Designing a minibinder against ribosomal RNA large subunit methyltransferase H

How can a small protein cover greasy side chains while also satisfying the charged ones beside them? This site on the bacterial ribosomal RNA large subunit methyltransferase H poses that problem, with aromatic and aliphatic residues set among glutamates, arginines and polar loop residues.

Target sequence: MLKITILKTGKLKKEYEESEKEFLKRLQAFADISVETKKDDDAVARSLDPQTYIIALDIQGKQYSSEELAEIVRDQRDFGKGAITFLIGGPHGFPEDVISKAHLRLSFSKLTFTHQLAYILLLEQLYRSGTILSGKKYHY

Starting binder, 82 residues: GLEERKRRKRQILQNSAQVSRAAQRSRRRFAQERVAAVRAAGGNSPAARQAVRDIRADYRDVKRILRQVMRVLQRELAEVDQ

Modelled complex:
């Protein structure tokens, strides 16, 4: 089964925990998902596993359609490393030496928003990727 | 102070805009997937109807969860305006 690690800076606000639980519960059908929360960006950088396919959430990254993201996930599941790490930094973003280690830089929007919401939207997009790849449900 | 309140309000509104965009994408995809499911089945068959029901259930789940997030943002906005 595909392994997905979400490695993020900062604890999720209690108010978002129910939405997080709902998405994580549904994601269990598609991947072995773990979420690792670190106190700051340096701790995230030190926890990085270079043996995984690293995707950094970055406002300067590329915007992908849901179908494009699903294909990236499929490629890693079927032909690549079998493990993906998503990096979510704090409000100032990761330093360049961390970003340079990422295999892919992903942006949801050029508009700023909190890393809290970036994490929730990542869970939503991963759920969409899983349903696209499963073929169980139609998500156009 | 006043400038901190303005920054918090701006951030809440930006977050709300992103959630609204996610909800809009979900609604458009649901509409597209319904049409595609009927077309793939060659018409409105029992298989097409079941596929549409499954698509609608997923859309309702995502919509409900995004509404939960929006309610959090609405409460935060009301608190900033206090």
């Amino acid at each position: 089964m595909l392994k997905i690690t979400i490695l993020k800076t900062g604890k999720l606000k209690k108010e978002y925990e129910e939405s997080e639980k709902e998405f994580l519960k549904r994601l269990q059908a598609f991947a072995d998902i773990s979420v690792e929360t670190k106190k700051d960006d340096d701790a995230v950088a030190r926890s990085l596993d270079p043996q995984t396919y690293i995707i950094a959430l970055d406002i300067q990254g590329k915007q992908y359609s849901s179908e494009e993201l699903a294909e990236i996930v499929r490629d890693q599941r079927d032909f690549g490393k079998g493990a993906i790490t998503f990096l979510i930094g704090g409000p100032h973003g990761f330093p360049e030496d961390v970003i340079s280690k990422a295999h892919l830089r992903l942006s949801f929007s050029k508009l700023t928003f909190t890393h809290q919401l970036a994490y929730i939207l990542l869970l939503e997009q991963l759920y969409r990727s899983g349903t696209i790849l499963s073929g169980k449900k139609y998500h156009y | 102070g006043l400038e901190e309140r303005k920054r918090r309000k701006r951030q809440i509104l930006q977050n709300s805009a992103q959630v609204s965009r996610a909800a809009q994408r979900s609604r458009r995809r649901f509409a597209q997937e319904r049409v595609a499911a009927v077309r793939a089945a060659g018409g409105n068959s029992p298989a097409a109807r079941q596929a549409v029901r499954d698509i609608r259930a997923d859309y309702r789940d995502v919509k409900r969860i995004l509404r939960q997030v929006m309610r959090v943002l609405q409460r935060e906005l009301a608190e900033v305006d206090q």

All structures and binding changes described here come from computer prediction, and none from measurement.

The binder meets the target with two helices. At the start, helix 1 lies against the target loop around T112, F113 and T114 and against the neighbouring L117. Helix 2 runs along the target helix bearing Y16, E22, F23 and R26, and also reaches target Y127. Each candidate makes substitutions in the baseline, the best binder so far, and is compared with it.

1. What does D54E/Q68R do to the starting design? Result: The pair is predicted to boost binding. On helix 2, Q68 hydrogen bonds to target S19 and E22, whereas R68 forms a salt bridge with E22 and rests against target E18. Binder position 54 goes from no lasting contact to grazing target K137. A positive side chain beside two glutamates is the likelier explanation, though neither substitution is tested alone. Both enter the baseline.

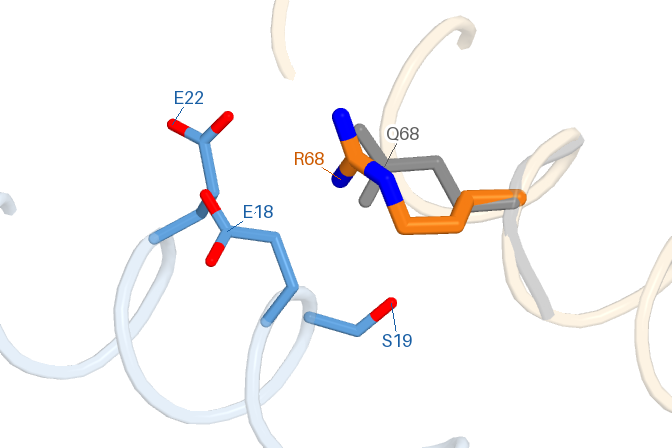
Q68R is shown with the old side chain in gray, the new one in orange, and target E18, S19 and E22 in blue. Dashes in these pictures mark polar contacts in a single prediction; the discussion ignores those that don't recur across predictions.

2. How does E33Y/D58E/R68S fare? Result: It is predicted to diminish binding sharply, so the baseline stands. In the baseline, binder E33 brushes target I132 and Y138, binder D58 hydrogen bonds to target Y127, and binder R68 pairs with target E22. The candidate cannot be placed reliably, leaving its contacts unknown. Serine cannot keep the salt bridge, which may account for part of the loss.

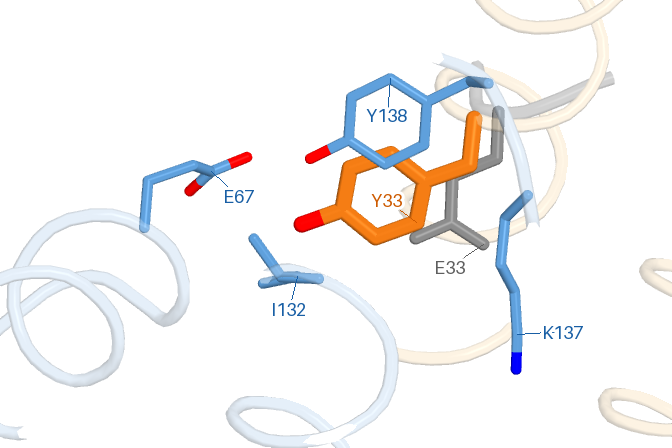
E33Y is laid onto the baseline pose near target E67, I132, K137 and Y138.

3. What follows from A22V/S26Q/E76F? Result: Predicted binding is greatly diminished, and the candidate is dropped. On helix 1, the small A22 and S26 lightly touch target L121 and R128 respectively, while E76 on helix 2 forms a salt bridge with target K13. No dependable complex emerges for the candidate. Phenylalanine removes a complementary charge, and the larger helix 1 residues might crowd the interface.

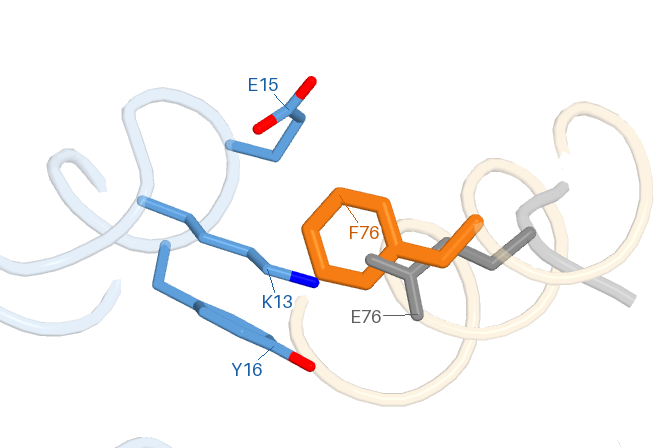
E76F is superimposed on the baseline pose beside target K13, E15 and Y16.

4. Does A22E/V62I help or hurt? Result: This pair is predicted to diminish binding substantially and is discarded. Where alanine only grazes target L121, the new glutamate packs against it, hydrogen bonds to target Q125 and forms a salt bridge with target R128, but it also approaches the negative target E124. Binder I62 keeps valine's contact with target Y127, while binder V69 loses target Y16. Repulsion and lost packing may outweigh the added polar contacts.

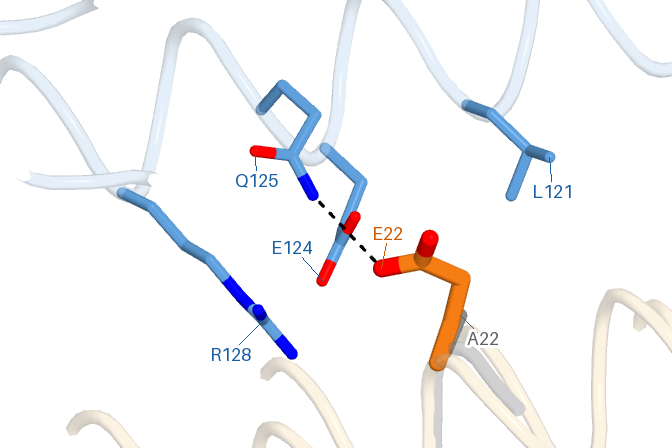
A22E appears among target L121, E124, Q125 and R128.

5. What is the effect of Q18R/Q50E/I65L? Result: Modelled binding is much diminished, and nothing is kept. In the baseline, Q18 on helix 1 hydrogen bonds to target S109 and leans on target F113. On helix 2, I65 nestles against target S19, E22 and F23, while Q50 has no regular partner. The candidate's placement is uncertain, but a long, charged arginine or a differently branched leucine could disturb these fits.

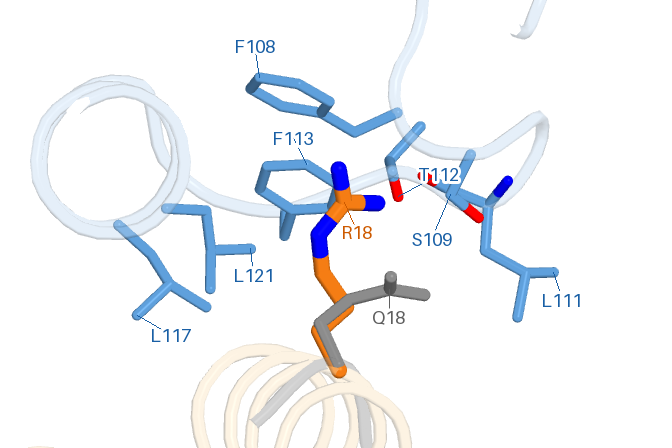
Q18R is overlaid on the baseline pose near target S109, L111, F113 and L117.

6. How does Q14R/Q18R/D61H compare? Result: It is predicted to diminish binding severely, leaving the baseline as it is. The substitutions replace two glutamines that hydrogen bond to target T112 and S109, along with an aspartate paired with target R26. No trustworthy arrangement shows what takes their place. Histidine cannot supply the negative charge, and two nearby arginines may suit this uncharged stretch of loop poorly.

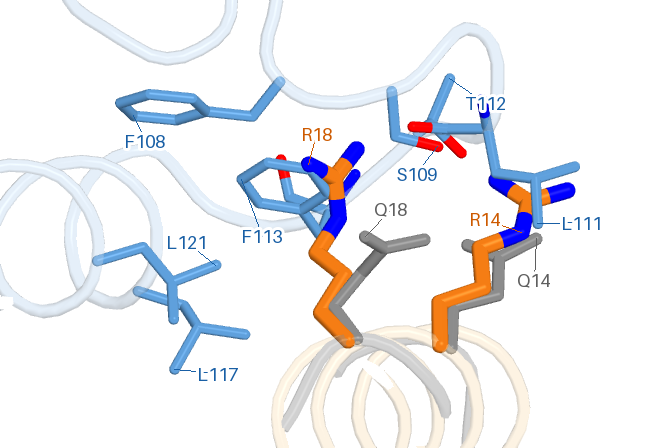
Q14R and Q18R are laid onto the baseline pose by target S109, L111, T112 and F113.

7. What happens with A57R/V72I? Result: These substitutions are predicted to diminish binding greatly and are set aside. Both lie on helix 2, where A57 has no stable contact and V72 sits against target E15 and Y16. The candidate has no reliable docking position. Isoleucine's extra carbon or the added charge could be responsible, but the contacts do not explain so large a loss.

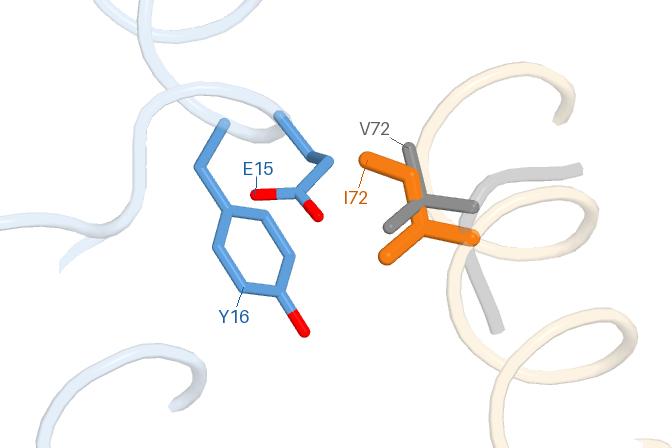
V72I is shown with target E15 and Y16.

8. Where does A40S/I55V/D61N leave the design? Result: Computed binding is heavily diminished, so the baseline stays. Before substitution, binder A40 rests on target Y140, binder I55 on target Y138, and binder D61 forms a salt bridge with target R26. The new contacts cannot be established. Asparagine keeps aspartate's shape without its charge, and the other changes may weaken packing against the tyrosines, so blame cannot be assigned.

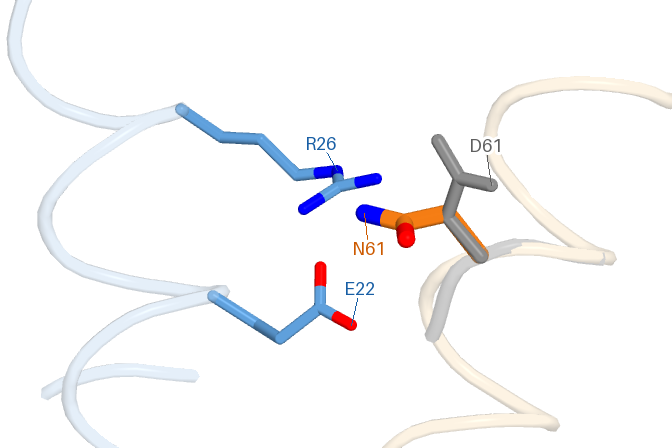
D61N is placed on the baseline pose next to target E22 and R26.

9. What does Q11E/V72F change? Result: The pair is predicted to diminish binding and is not retained. On helix 1, E11 touches target T114 just as glutamine does, and on helix 2, F72 still lies against target E15 and Y16. With the same partners before and after, the contacts offer no clear cause. The new charge or the bulky ring may be less well accommodated.

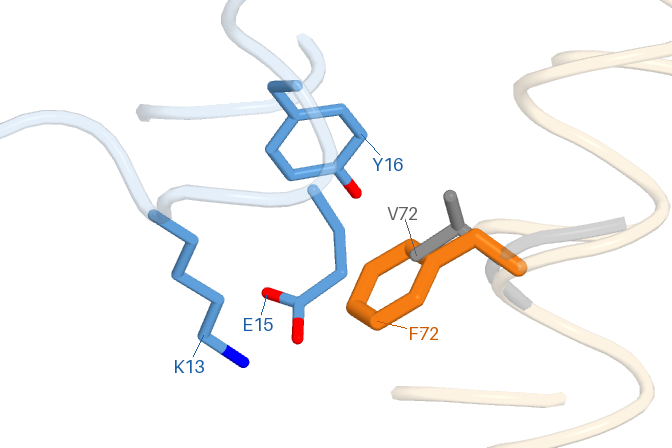
V72F appears beside target K13, E15 and Y16.

10. How does the binder respond to E33Q/R68H/V72F? Result: Its predicted binding is strongly diminished, and the baseline holds. There, binder E33 skims target I132 and Y138, binder R68 engages target E18 and E22, and binder V72 meets target E15 and Y16. The candidate's orientation is unresolved. Histidine, shorter than arginine and mostly neutral, is probably a poor partner for the glutamates, and F72 may add a cost of its own.

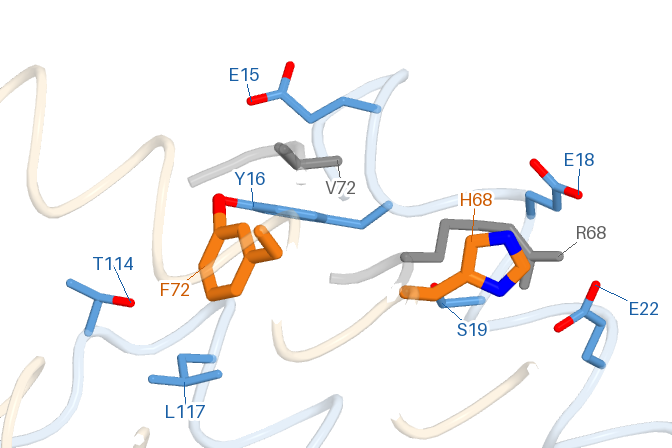
R68H and V72F are drawn with target E15, Y16, E18, S19 and E22.

11. What comes of Q18R/A36L/I65Y? Result: The combination is predicted to diminish binding steeply and is rejected. Binder A36 has no persistent contact, but binder Q18 meets target S109 and F113, and binder I65 fits against target S19, E22 and F23. With no credible complex to inspect, crowding by tyrosine is only a possibility. Q18R recurs in poor candidates, although always alongside another interface substitution.

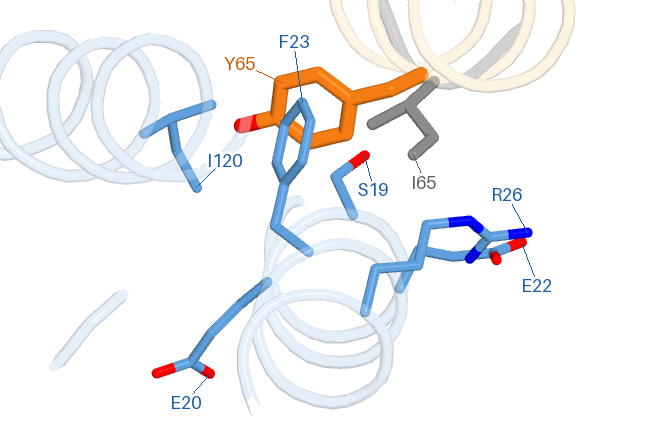
I65Y is overlaid on the baseline pose among target S19, E22, F23, R26 and I120.

12. Which way does Q14F/R21Q/D61E move the design? Result: Modelled binding is greatly diminished, and none of these carries forward. Binder F14 trades a hydrogen bond to target T112 for packing across target L111, T112 and F113, while position 21 remains free. Binder E61 keeps the salt bridge with target R26 but nears the like-charged target E22. Elsewhere, binder N15 and Q18 lose hydrogen bonds to the target's T114 backbone and S109, and binder R68 loses its salt bridge. The larger side chains may unsettle their neighbours.

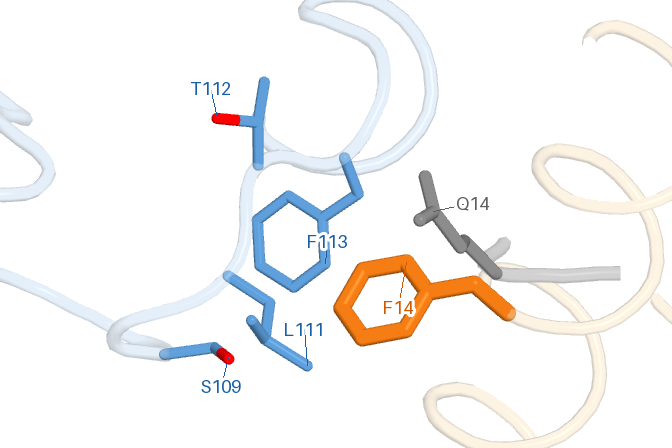
Q14F is shown against target S109, L111, T112 and F113.

13. What about Q11A/D58E? Result: It is predicted to diminish binding sharply, and the baseline is unchanged. Binder Q11 ordinarily touches target T114, and binder D58 both packs against and hydrogen bonds to target Y127. The candidate cannot be positioned with confidence. Glutamate preserves the charge but may overshoot the hydrogen bond, while alanine offers the loop less surface.

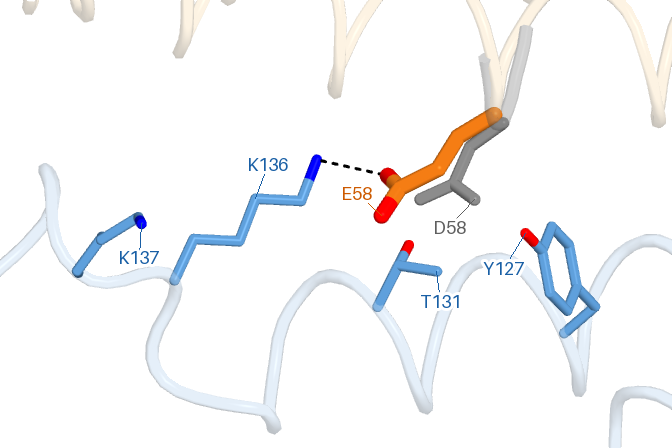
D58E appears with target Y127, T131, K136 and K137.

14. How does R5E/S20L/Q50E fare? Result: It is predicted to boost binding greatly, and all three substitutions join the baseline. On helix 1, S20 has no lasting contact, whereas L20 packs against target L117. Binder positions 5 and 50 have no steady partner before or after. The binder also shifts: its I12 gains target F113 and T114, and its N15 gains target L111, while its Q11 and N15 let go of T114. Leucine meeting leucine plausibly favors this more hydrophobic seating, but the added negative charge could contribute too.

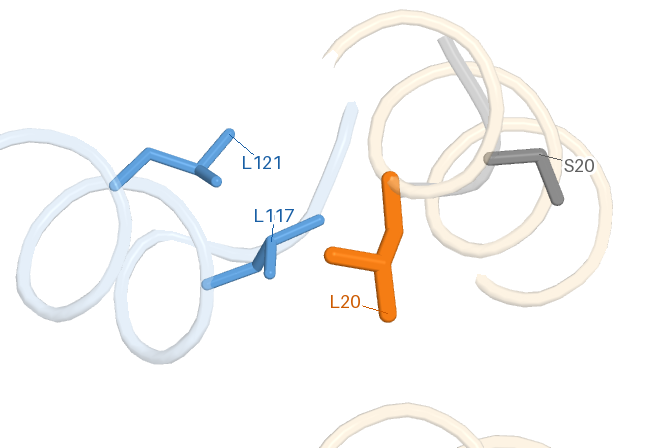
S20L is shown near target L117 and L121, with the earlier binder laid onto the candidate's pose.

15. What is the effect of E5R/L20Q/V72A? Result: Predicted binding is severely diminished, so the baseline remains. Binder E5 has no steady partner, but binder L20 covers target L117 and binder V72 rests on target E15 and Y16. The candidate yields no dependable structure of the complex. Polar glutamine and small alanine probably weaken nonpolar packing on both helices, though the charge reversal cannot be excluded.

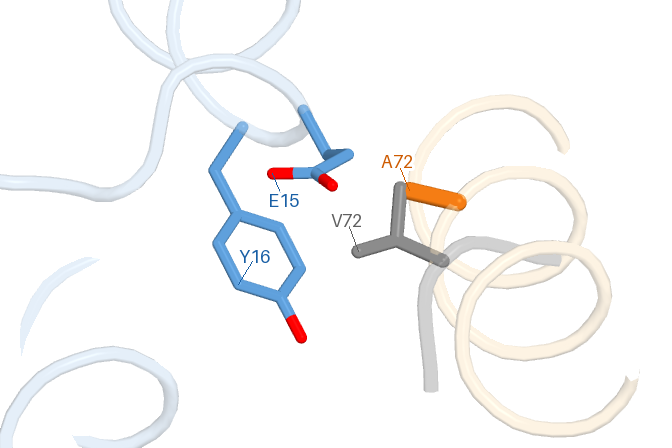
V72A is drawn beside target E15 and Y16.

16. What follows from R34N/A48Y? Result: The pair is predicted to leave binding essentially unchanged and is not adopted. On helix 1, R34 lies against target T131, and on helix 2, A48 just reaches target Y140. Neither replacement maintains a contact, which suggests that these particular interactions contribute little.

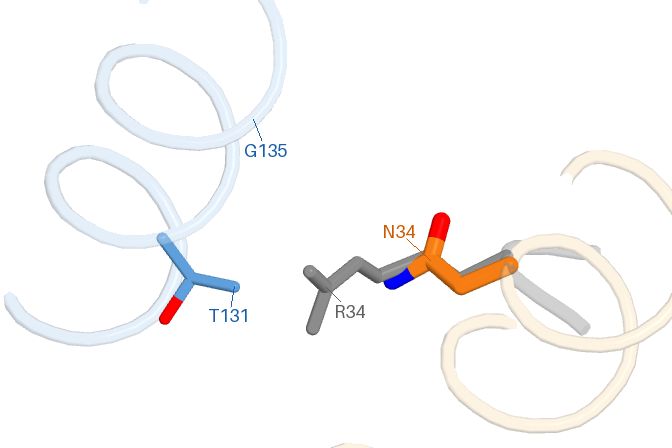
R34N appears near target T131 and G135.

17. How does I12V/V19I compare? Result: Modelled binding holds about level, and the baseline is kept. On helix 1, V12 retains target F113 and T114 but loses T112, while I19 retains target S109, F113 and L117 but loses L111. Binder Q18 also leaves L111, and binder A51 picks up target Y140. Exchanging these similar branched side chains seems to preserve the main packing.

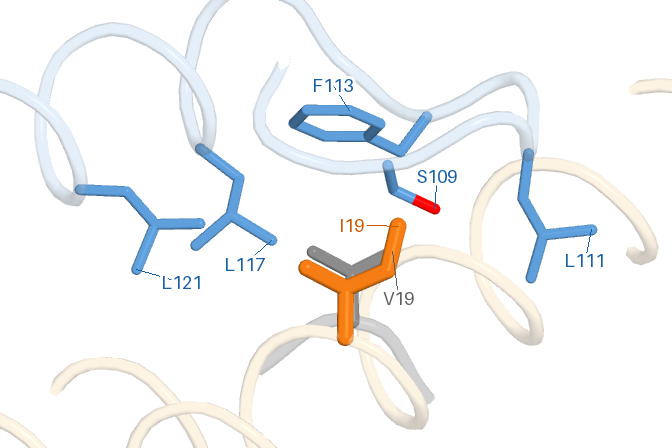
V19I is shown among target S109, L111, F113, L117 and L121.

The best design overall is candidate 14, which carries R5E/S20L/Q50E/D54E/Q68R relative to the start. It is predicted to bind far better than the starting design, and its interface is modelled with confidence.

Final sequence: GLEEEKRRKRQILQNSAQVLRAAQRSRRRFAQERVAAVRAAGGNSPAAREAVREIRADYRDVKRILRRVMRVLQRELAEVDQ

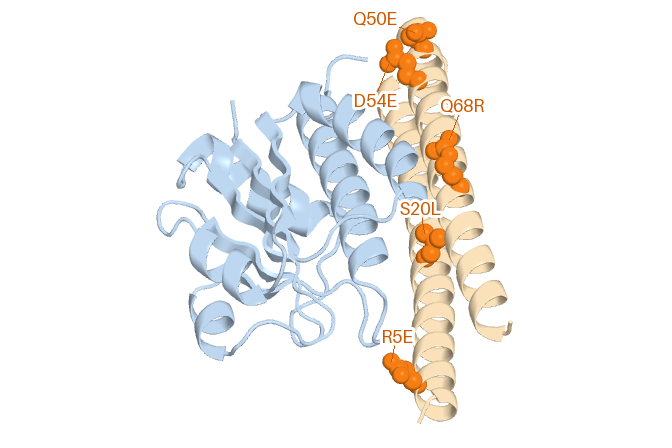
The whole final complex shows the target in pale blue and the binder in pale orange, with side chains that differ from the start as orange spheres.

What does this target want from a binder? On helix 1, the predictions favor aliphatic side chains at positions 12, 19 and 20, covering the target's F113 and L117. Leucine at 20 belongs to the largest gain, and swapping isoleucine and valine between 12 and 19 is tolerated. Polar binder residues N15 and S16 hydrogen bond to the target loop's backbone. Farther along, binder R27 pairs with target E124, and binder F30 lies across target R128, T131 and I132.

On helix 2, the favored pattern is a strip of medium-sized hydrophobic residues, V62, I65, L66, V69 and V72, facing target Y127, F23 and Y16. Complementary charges flank it: binder R64 and R68 meet target E22, with R68 also reaching target E18, while binder D61 meets target R26 and binder E76 meets target K13. Binder D58 supplies a hydrogen bond to target Y127.

The predictions argue against removing the charges at binder positions 61, 68 and 76, lengthening the aspartates at 58 and 61, placing an acid at 22, or replacing Q18 with arginine. They also favor keeping isoleucine at 65 and valine at 72. Because every candidate combines substitutions, these preferences for individual positions remain inferences.